How can a nanobody hold on to a helical surface where oily side chains lie among charged ones? Covering the former sheds water favorably, but any charge buried with them needs a new partner. The target here is a putative MazG NTP pyrophosphohydrolase catalytic core protein from Bacillota.

Target sequence: MSNMCKIREMNLETAKYYGYEAQSNQLVEECAELIQAVNKYRRVETGLGQPVAEDKKAIARDNLVEEIADVELMLEQVKYLLQIPEDELLAVKTFKVNRTRERMENSK

Starting nanobody: QVQLVESGGGLVQAGGSLRLSCAASGFTVSSYNMRWYRQAPGKEREWVAAIYSKEGETYYADSVKGRFTISRDNAKNTVYLQMNSLKPEDTAVYYCNVNMISGGFPLYNYWGQGTQVTVSA

The two are predicted to dock like this:
Amino acid sequence: MSNMCKIREMNLETAKYYGYEAQSNQLVEECAELIQAVNKYRRVETGLGQPVAEDKKAIARDNLVEEIADVELMLEQVKYLLQIPEDELLAVKTFKVNRTRERMENSK
Amino acid sequence: QVQLVESGGGLVQAGGSLRLSCAASGFTVSSYNMRWYRQAPGKEREWVAAIYSKEGETYYADSVKGRFTISRDNAKNTVYLQMNSLKPEDTAVYYCNVNMISGGFPLYNYWGQGTQVTVSA
């Protein structure tokens, strides 16, 4: 069993333990934290027109990585709890990606 | 009361066609995402196709893409699955499904009784 398979299995066991009400609320909280992390990273990267210390950029990037991971884990749990077929979700994503690529090609 | 009734299954030779119907009552099919699933003997139920409420967009599992078409007739409150170029591996019980997420959880799934499709070599 690959390491990713083990992580997914443990994550879904957590979803089963806490249930949809708790974990959907946790997803909302993690999304809010991701929004804050993205905004902070954008400010640090641009510096708002001023130089920003490299350690502050590194800290903001590390926090963004953490919040991205939290949201990905919670999305995996909520998709499971809502019984969303993974291949249906893949089909929806494939359609949307292809449509975006067509728009990019048409604007060249 | 929400109810889904599938029909149109049967025995067909490979290469043939069938059209399944899912007559819905207790809700308006155009207001919800509607799905077809299938379950072959000894296998888990698998998703086949979906028609979404928003703009009527349709999605298909890779195994049926290009051969199956999901559609709906809002006047008859019915969803269809047109199955062309049928293969023996399409043999399964086919189920119509709707998920309703109303305020104040939990999520509620409705399933029909299923209709048998058998594709002979």
């Amino acid at each position: 069993m690959s390491n990713m398979c083990k992580i997914r299995e443990m994550n879904l066991e957590t979803a089963k333990y806490y249930g949809y009400e708790a974990q959907s609320n946790q997803l909302v909280e993690e999304c809010a934290e991701l929004i804050q992390a993205v905004n902070k990273y954008r400010r640090v990267e641009t510096g708002l027109g001023q130089p920003v210390a490299e350690d502050k950029k590194a800290i903001a990037r590390d926090n963004l990585v953490e919040e991205i991971a939290d949201v990905e884990l919670m999305l995996e749990q909520v998709k499971y709890l809502l019984q969303i077929p993974e291949d249906e979700l893949l089909a929806v994503k494939t359609f949307k990606v292809n449509r975006t690529r067509e728009r990019m090609e048409n604007s060249k | 009361q929400v109810q889904l009734v599938e029909s149109g299954g049967g025995l067909v030779q490979a290469g043939g066609s069938l059209r399944l119907s899912c007559a819905a009552s207790g809700f308006t099919v155009s207001s919800y995402n509607m799905r077809w699933y299938r379950q072959a003997p000894g296998k888990e139920r698998e998703w086949v196709a979906a028609i979404y409420s928003k703009e009527g967009e349709t999605y298909y599992a890779d195994s049926v893409k290009g051969r199956f078409t999901i559609s709906r007739d809002n006047a008859k409150n019915t969803v269809y699955l047109q199955m062309n170029s049928l293969k023996p591996e399409d043999t399964a019980v086919y189920y119509c499904n709707v998920n309703m997420i109303s305020g104040g959880f939990p999520l509620y799934n409705y399933w029909g009784q299923g209709t048998q499709v058998t594709v002979s070599a």

Every structure and effect described here is computed, not measured. Numbering runs sequentially along each chain rather than by an antibody scheme. All changes are in the nanobody, and each mutant is made from and compared with the working design, the best so far.

## Mutant 1

What happens with arginine in place of Tyr52 and asparagine in place of Tyr59, both in CDR2? Predicted binding is reduced, and no reliable complex emerges. Tyr52 hydrogen-bonds to target Glu88 and touches Val92, while Tyr59 covers target Ala91, Val92 and Phe95. Polar replacements probably suit that oily patch poorly.

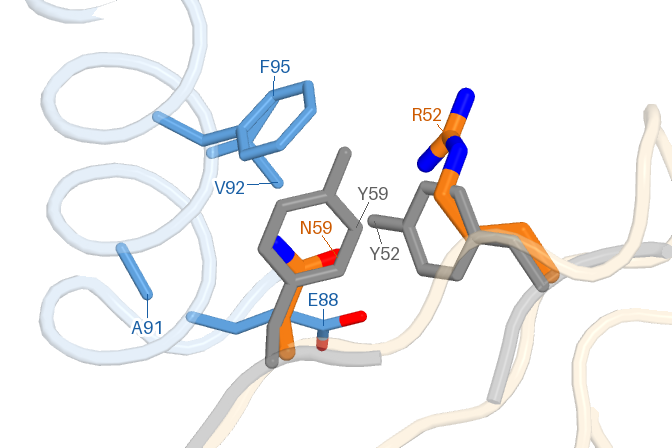
Asn59 and Arg52 near target Glu88, Ala91, Val92 and Phe95, with old side chains gray, new ones orange and target residues blue. Throughout, dashed lines are the polar contacts of just the one model drawn; a bond that most other predictions lack is treated as absent in the text.

## Mutant 2

What if arginine in place of Tyr52 comes with isoleucine in place of Leu107? Again predicted binding is reduced, with the placement uncertain. Leu107, in CDR3, rests against target Leu82. Arginine could in principle pair with target Glu88, but its recurrence suggests that positive charge alone cannot replace the ring.

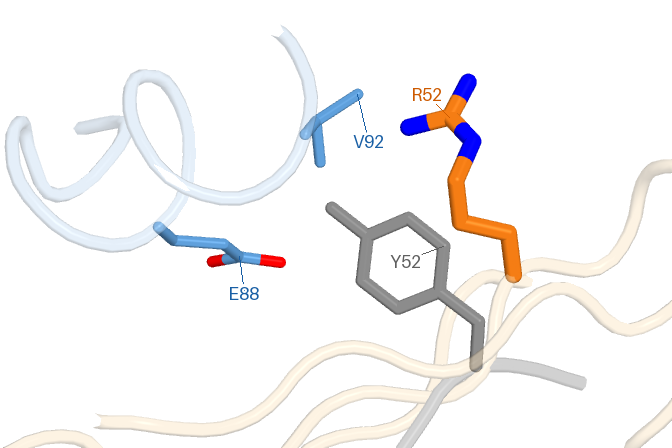
Arg52 with target Glu88 and Val92.

## Mutant 3

How does the nanobody fare with lysine in place of Arg35 and leucine in place of Tyr52? Predicted binding is reduced, and the model cannot settle on a complex. Both original residues engage target Glu88, Arg35 through a salt bridge from CDR1. Lysine offers fewer hydrogen bonds than arginine, and leucine's side chain none.

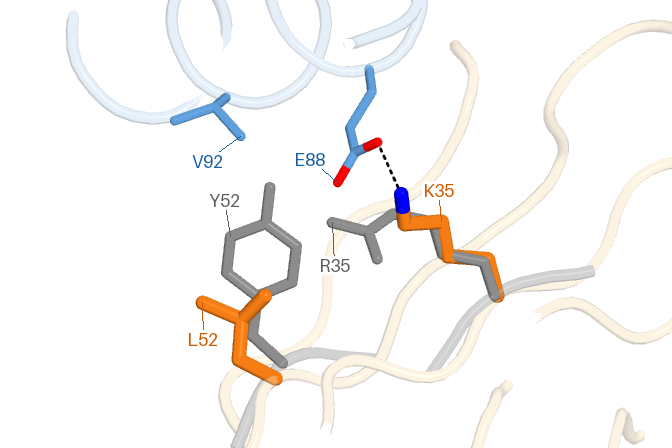
Lys35 and Leu52 with target Glu88 and Val92.

## Mutant 4

What follows from proline in place of Ser53 and phenylalanine in place of Asn99? Predicted binding is improved, and this becomes the working design. Neither original residue touches the target consistently, nor does Pro53. Phe99, however, lies against target Leu82 and Gln83, plausibly adding buried surface from CDR3.

Elsewhere, Asn33 gains a hydrogen bond to target Glu88 and Arg35 reaches target Pro85, while Tyr52 leaves target Val92 and Leu107 leaves target Leu82. The gain cannot be assigned to either change alone.

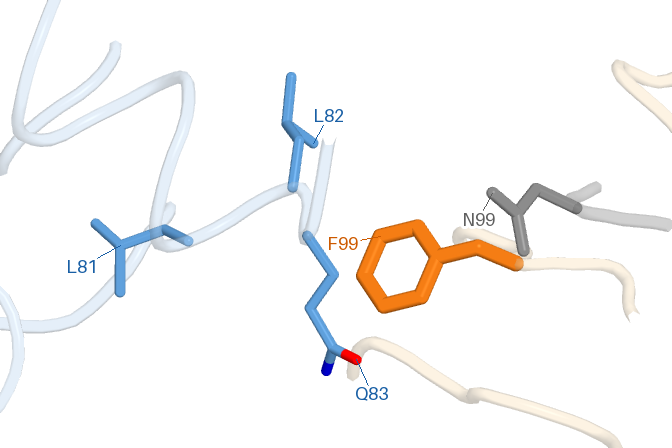
Phe99 with target Leu81, Leu82 and Gln83.

## Mutant 5

What about leucine in place of Tyr52 and tyrosine in place of Phe105? Predicted binding is greatly reduced, leaving no dependable structure. Leucine cannot keep the hydrogen bond to target Glu88, and tyrosine adds a hydroxyl to the CDR3 ring beside target Glu21. Either could be responsible.

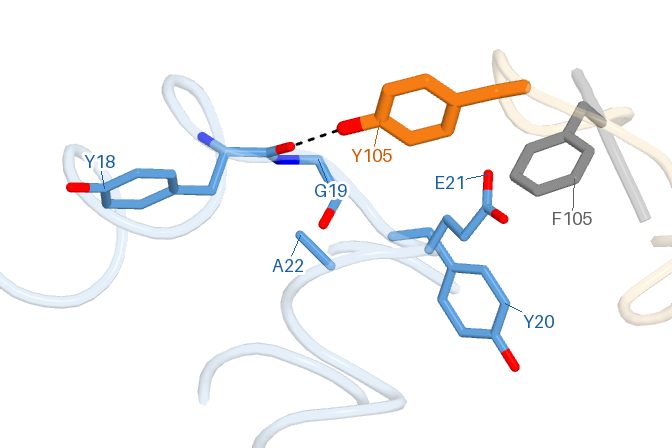
Tyr105 with target residues Tyr18 through Ala22.

## Mutant 6

What is the effect of leucine in place of Phe105 and isoleucine in place of Leu107? Predicted binding is reduced. Position 105 still meets target Glu21, and position 107 still meets target Tyr20, its partner in the working design. The contacts leave the loss unexplained.

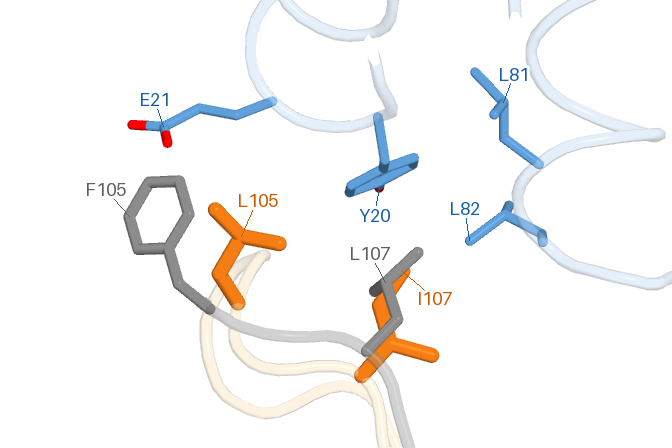
Ile107 and Leu105 with target Tyr20, Glu21, Leu81 and Leu82.

## Mutant 7

How do tyrosine in place of Ala50 and arginine in place of Phe105 perform? Predicted binding is sharply reduced, with no trustworthy arrangement. Ala50, in CDR2, sits directly against target Glu88, where a large ring may not fit. Arginine might attract target Glu21, but gives up the aromatic surface that lay against it.

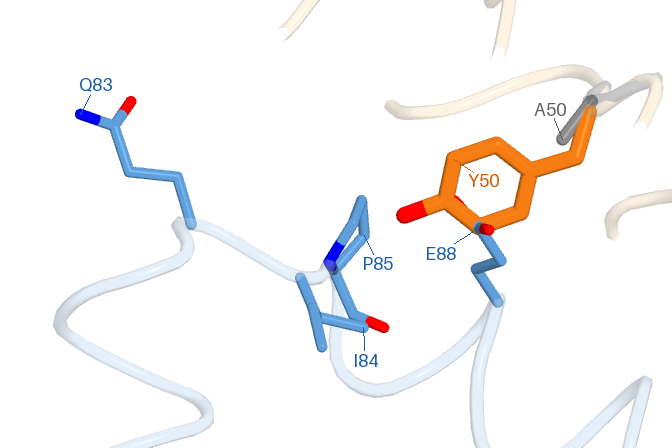
Tyr50, overlaid on the earlier design's pose, with target Gln83, Ile84, Pro85 and Glu88.

## Mutant 8

What comes of leucine in place of Arg35, lysine in place of Tyr52 and phenylalanine in place of Tyr59? The result is greatly reduced predicted binding and an uncertain complex. Phenylalanine keeps a ring for the target's oily patch, so the likelier cost is disturbing target Glu88, which loses the Arg35 salt bridge and the Tyr52 hydroxyl.

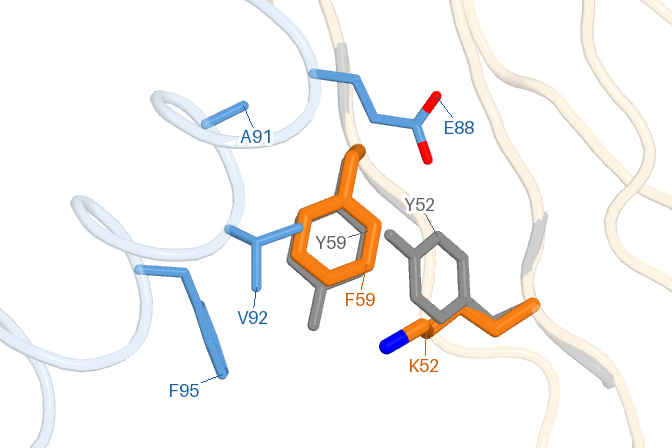
Phe59 and Lys52, overlaid on the earlier design's pose, with target Glu88, Ala91, Val92 and Phe95.

## Mutant 9

What happens with histidine in place of Tyr52 and valine in place of Gly103? Predicted binding is improved, and both changes are carried forward. Histidine preserves the hydrogen bond to target Glu88 using a smaller ring. Position 103 has no lasting target contact before or after, though valine may restrain CDR3. Phe105 gains contact with target Tyr20, while framework Trp47 loses its hydrogen bond to target Glu88. Which change helps is unresolved.

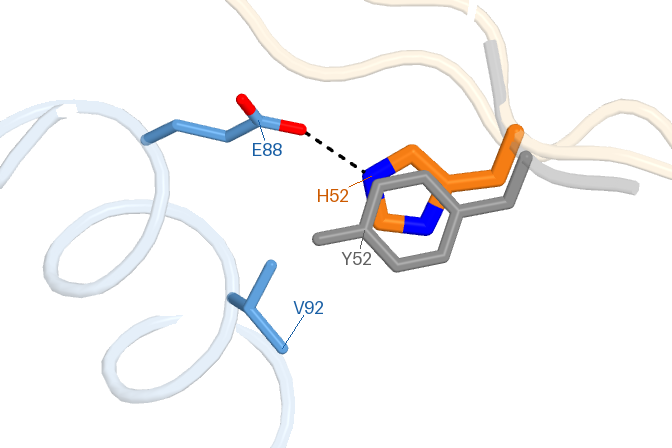
His52 with target Glu88 and Val92.

## Mutant 10

What if the nanobody has isoleucine in place of His52 and valine in place of Phe99? Predicted binding is much reduced, and no firm placement is found. Isoleucine's side chain cannot hydrogen-bond to target Glu88, and valine is probably too short to cover target Leu82 and Gln83.

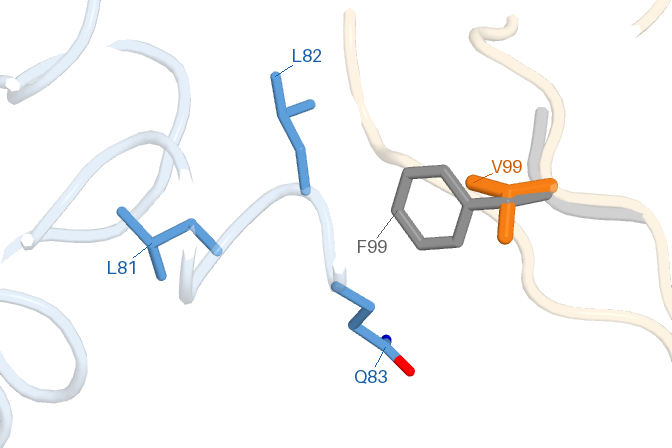
Val99, overlaid on the earlier design's pose, with target Leu81, Leu82 and Gln83.

## Mutant 11

Where do lysine in place of Arg35 and valine in place of Phe105 lead? To strongly reduced predicted binding. Lys35 keeps the salt bridge to target Glu88 but loses arginine's close fit against it and Pro85. Val105 no longer holds target Tyr20 or Glu21. Preserving the charge pair apparently cannot make up for the lost surface.

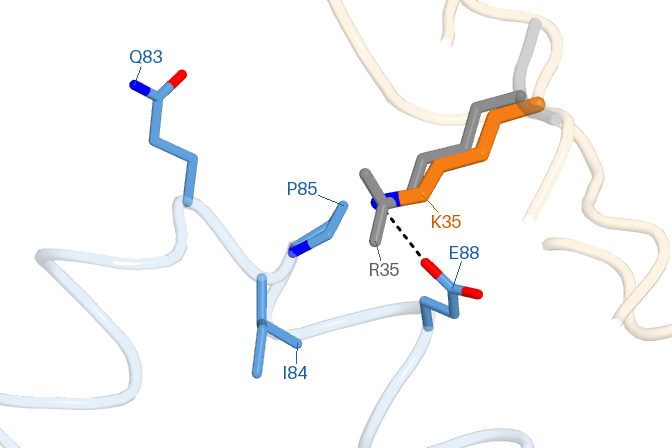
Lys35 with target Gln83, Ile84, Pro85 and Glu88.

## Mutant 12

What about isoleucine in place of Ala50, tryptophan in place of Phe99 and glutamate in place of Phe105? Predicted binding is greatly reduced, without a credible complex. Isoleucine may crowd target Glu88, tryptophan may be too large beside target Leu82, and glutamate could repel target Glu21. These possibilities cannot be separated.

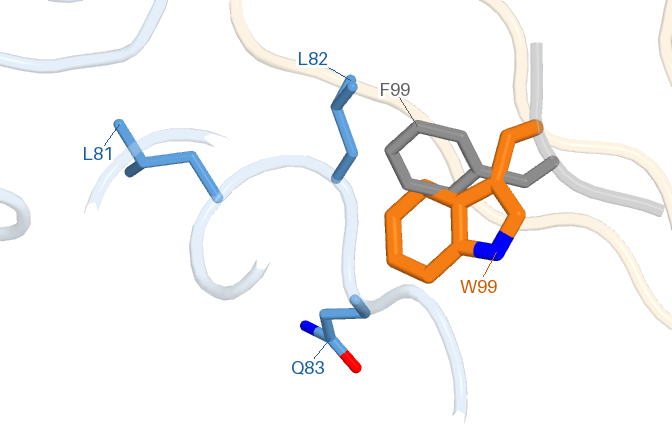
Trp99 with target Leu81, Leu82 and Gln83.

## Mutant 13

How do aspartate in place of Arg35 and leucine in place of Phe99 fare? Predicted binding is steeply reduced, and the geometry is unresolved. Aspartate puts a negative charge where target Glu88 had a positive partner, a likely penalty. Leucine also removes the ring from target Leu82 and Gln83.

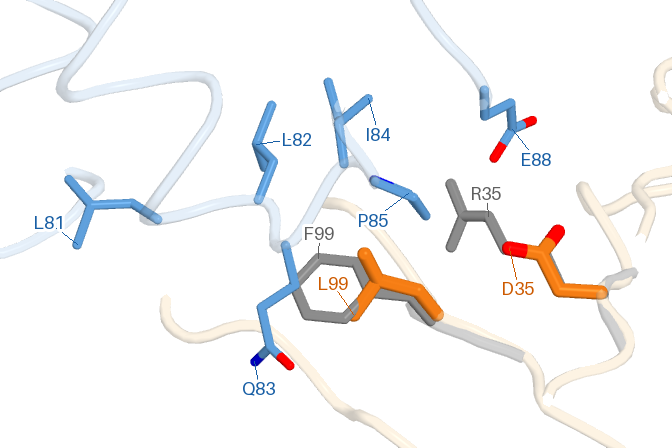
Asp35 and Leu99, overlaid on the earlier design's pose, with target Leu81 through Pro85 and Glu88.

## Mutant 14

What results from aspartate in place of Asn33 and valine in place of Phe99? Predicted binding is reduced. A hydrogen bond from CDR1 to target Glu88 gives way to neighboring negative charges, and Val99 only grazes target Leu82. Leu107 shifts from target Tyr20 to Leu82 and Asn109 settles against target Gln83, apparently without compensating.

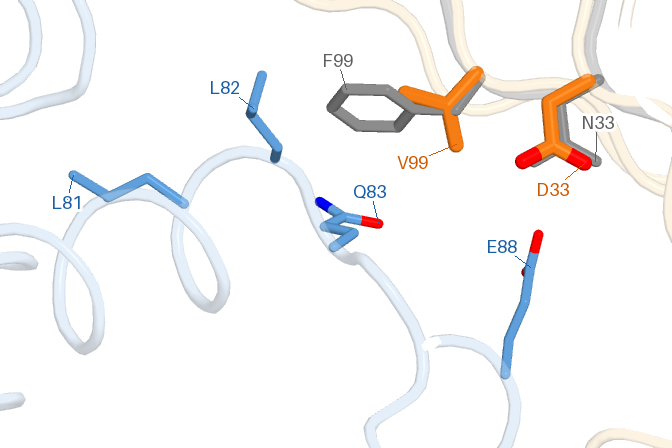
Val99 and Asp33 with target Leu81, Leu82, Gln83 and Glu88.

## Mutant 15

What follows from arginine in place of Glu57, serine in place of Gly104 and glutamine in place of Pro106? Predicted binding is improved, and all three join the working design. Glu57 has no regular target contact, whereas Arg57 reaches from CDR2 to target Phe95, despite the like charge of target Arg99 nearby. Position 104 still just brushes target Glu21, and position 106 stays out of steady contact. Arginine against the aromatic ring is a plausible cause, though not an isolated one.

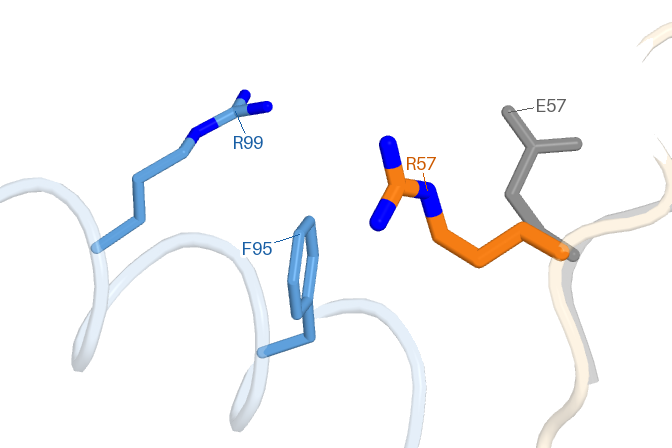
Arg57 with target Phe95 and Arg99.

## Mutant 16

What is the effect of glutamine in place of His52 and valine in place of Asn109? Predicted binding is greatly reduced. Gln52, although polar, loses the hydrogen bond to target Glu88 and merely skims Val92. Val109 forfeits a CDR3 hydrogen bond to target Gln83, and Leu107 moves from target Tyr20 to Leu82. The missing hydrogen bonds probably account for the drop.

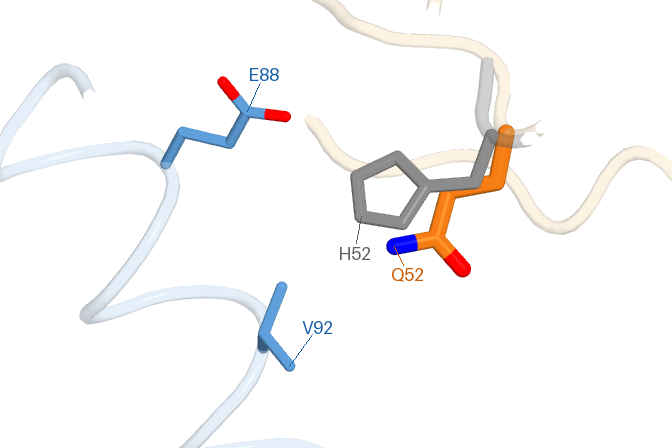
Gln52 with target Glu88 and Val92.

## What the target wants

Mutant 15 is the best design overall, with a confidently modelled interface and predicted binding far improved over the start. It carries His52, Pro53, Arg57, Phe99, Val103, Ser104 and Gln106.

Final nanobody: QVQLVESGGGLVQAGGSLRLSCAASGFTVSSYNMRWYRQAPGKEREWVAAIHPKEGRTYYADSVKGRFTISRDNAKNTVYLQMNSLKPEDTAVYYCNVFMISVSFQLYNYWGQGTQVTVSA

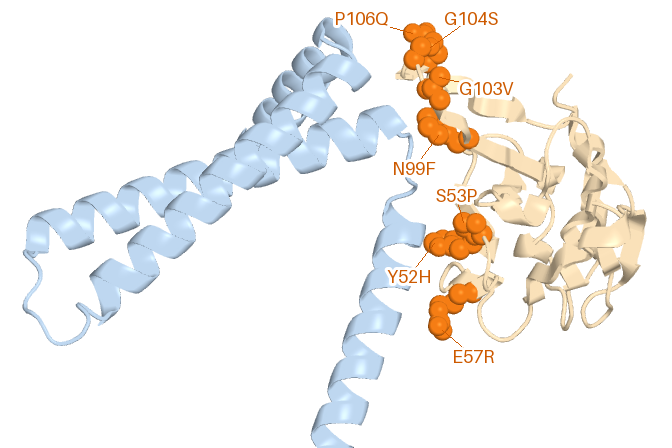
The whole final complex, with the target pale blue, the nanobody pale orange and side chains that differ from the start as orange spheres.

The predictions favor surrounding target Glu88 with suitable partners: arginine at nanobody position 35, a neutral hydrogen-bond donor at 33, a hydrogen-bonding ring such as histidine or tyrosine at 52, and a small residue at 50. Framework Tyr37 and Trp47 cover target Pro85 next door.

Around that center, they favor broad side chains: Tyr59 over target Ala91, Val92 and Phe95, with Arg57 also on Phe95; Phe99 on target Leu82 and Gln83; and Phe105 on target Tyr20 and Glu21. Nonpolar Ile101 and Leu107 add cover for target Tyr20, and Asn109 hydrogen-bonds to target Gln83.

They disfavor acidic residues near target Glu88 or Glu21, bulk at 50, losing the ring at 52, and replacing Phe99 or Phe105. Because every mutant combines changes, these preferences are inferred from recurring patterns rather than established one position at a time.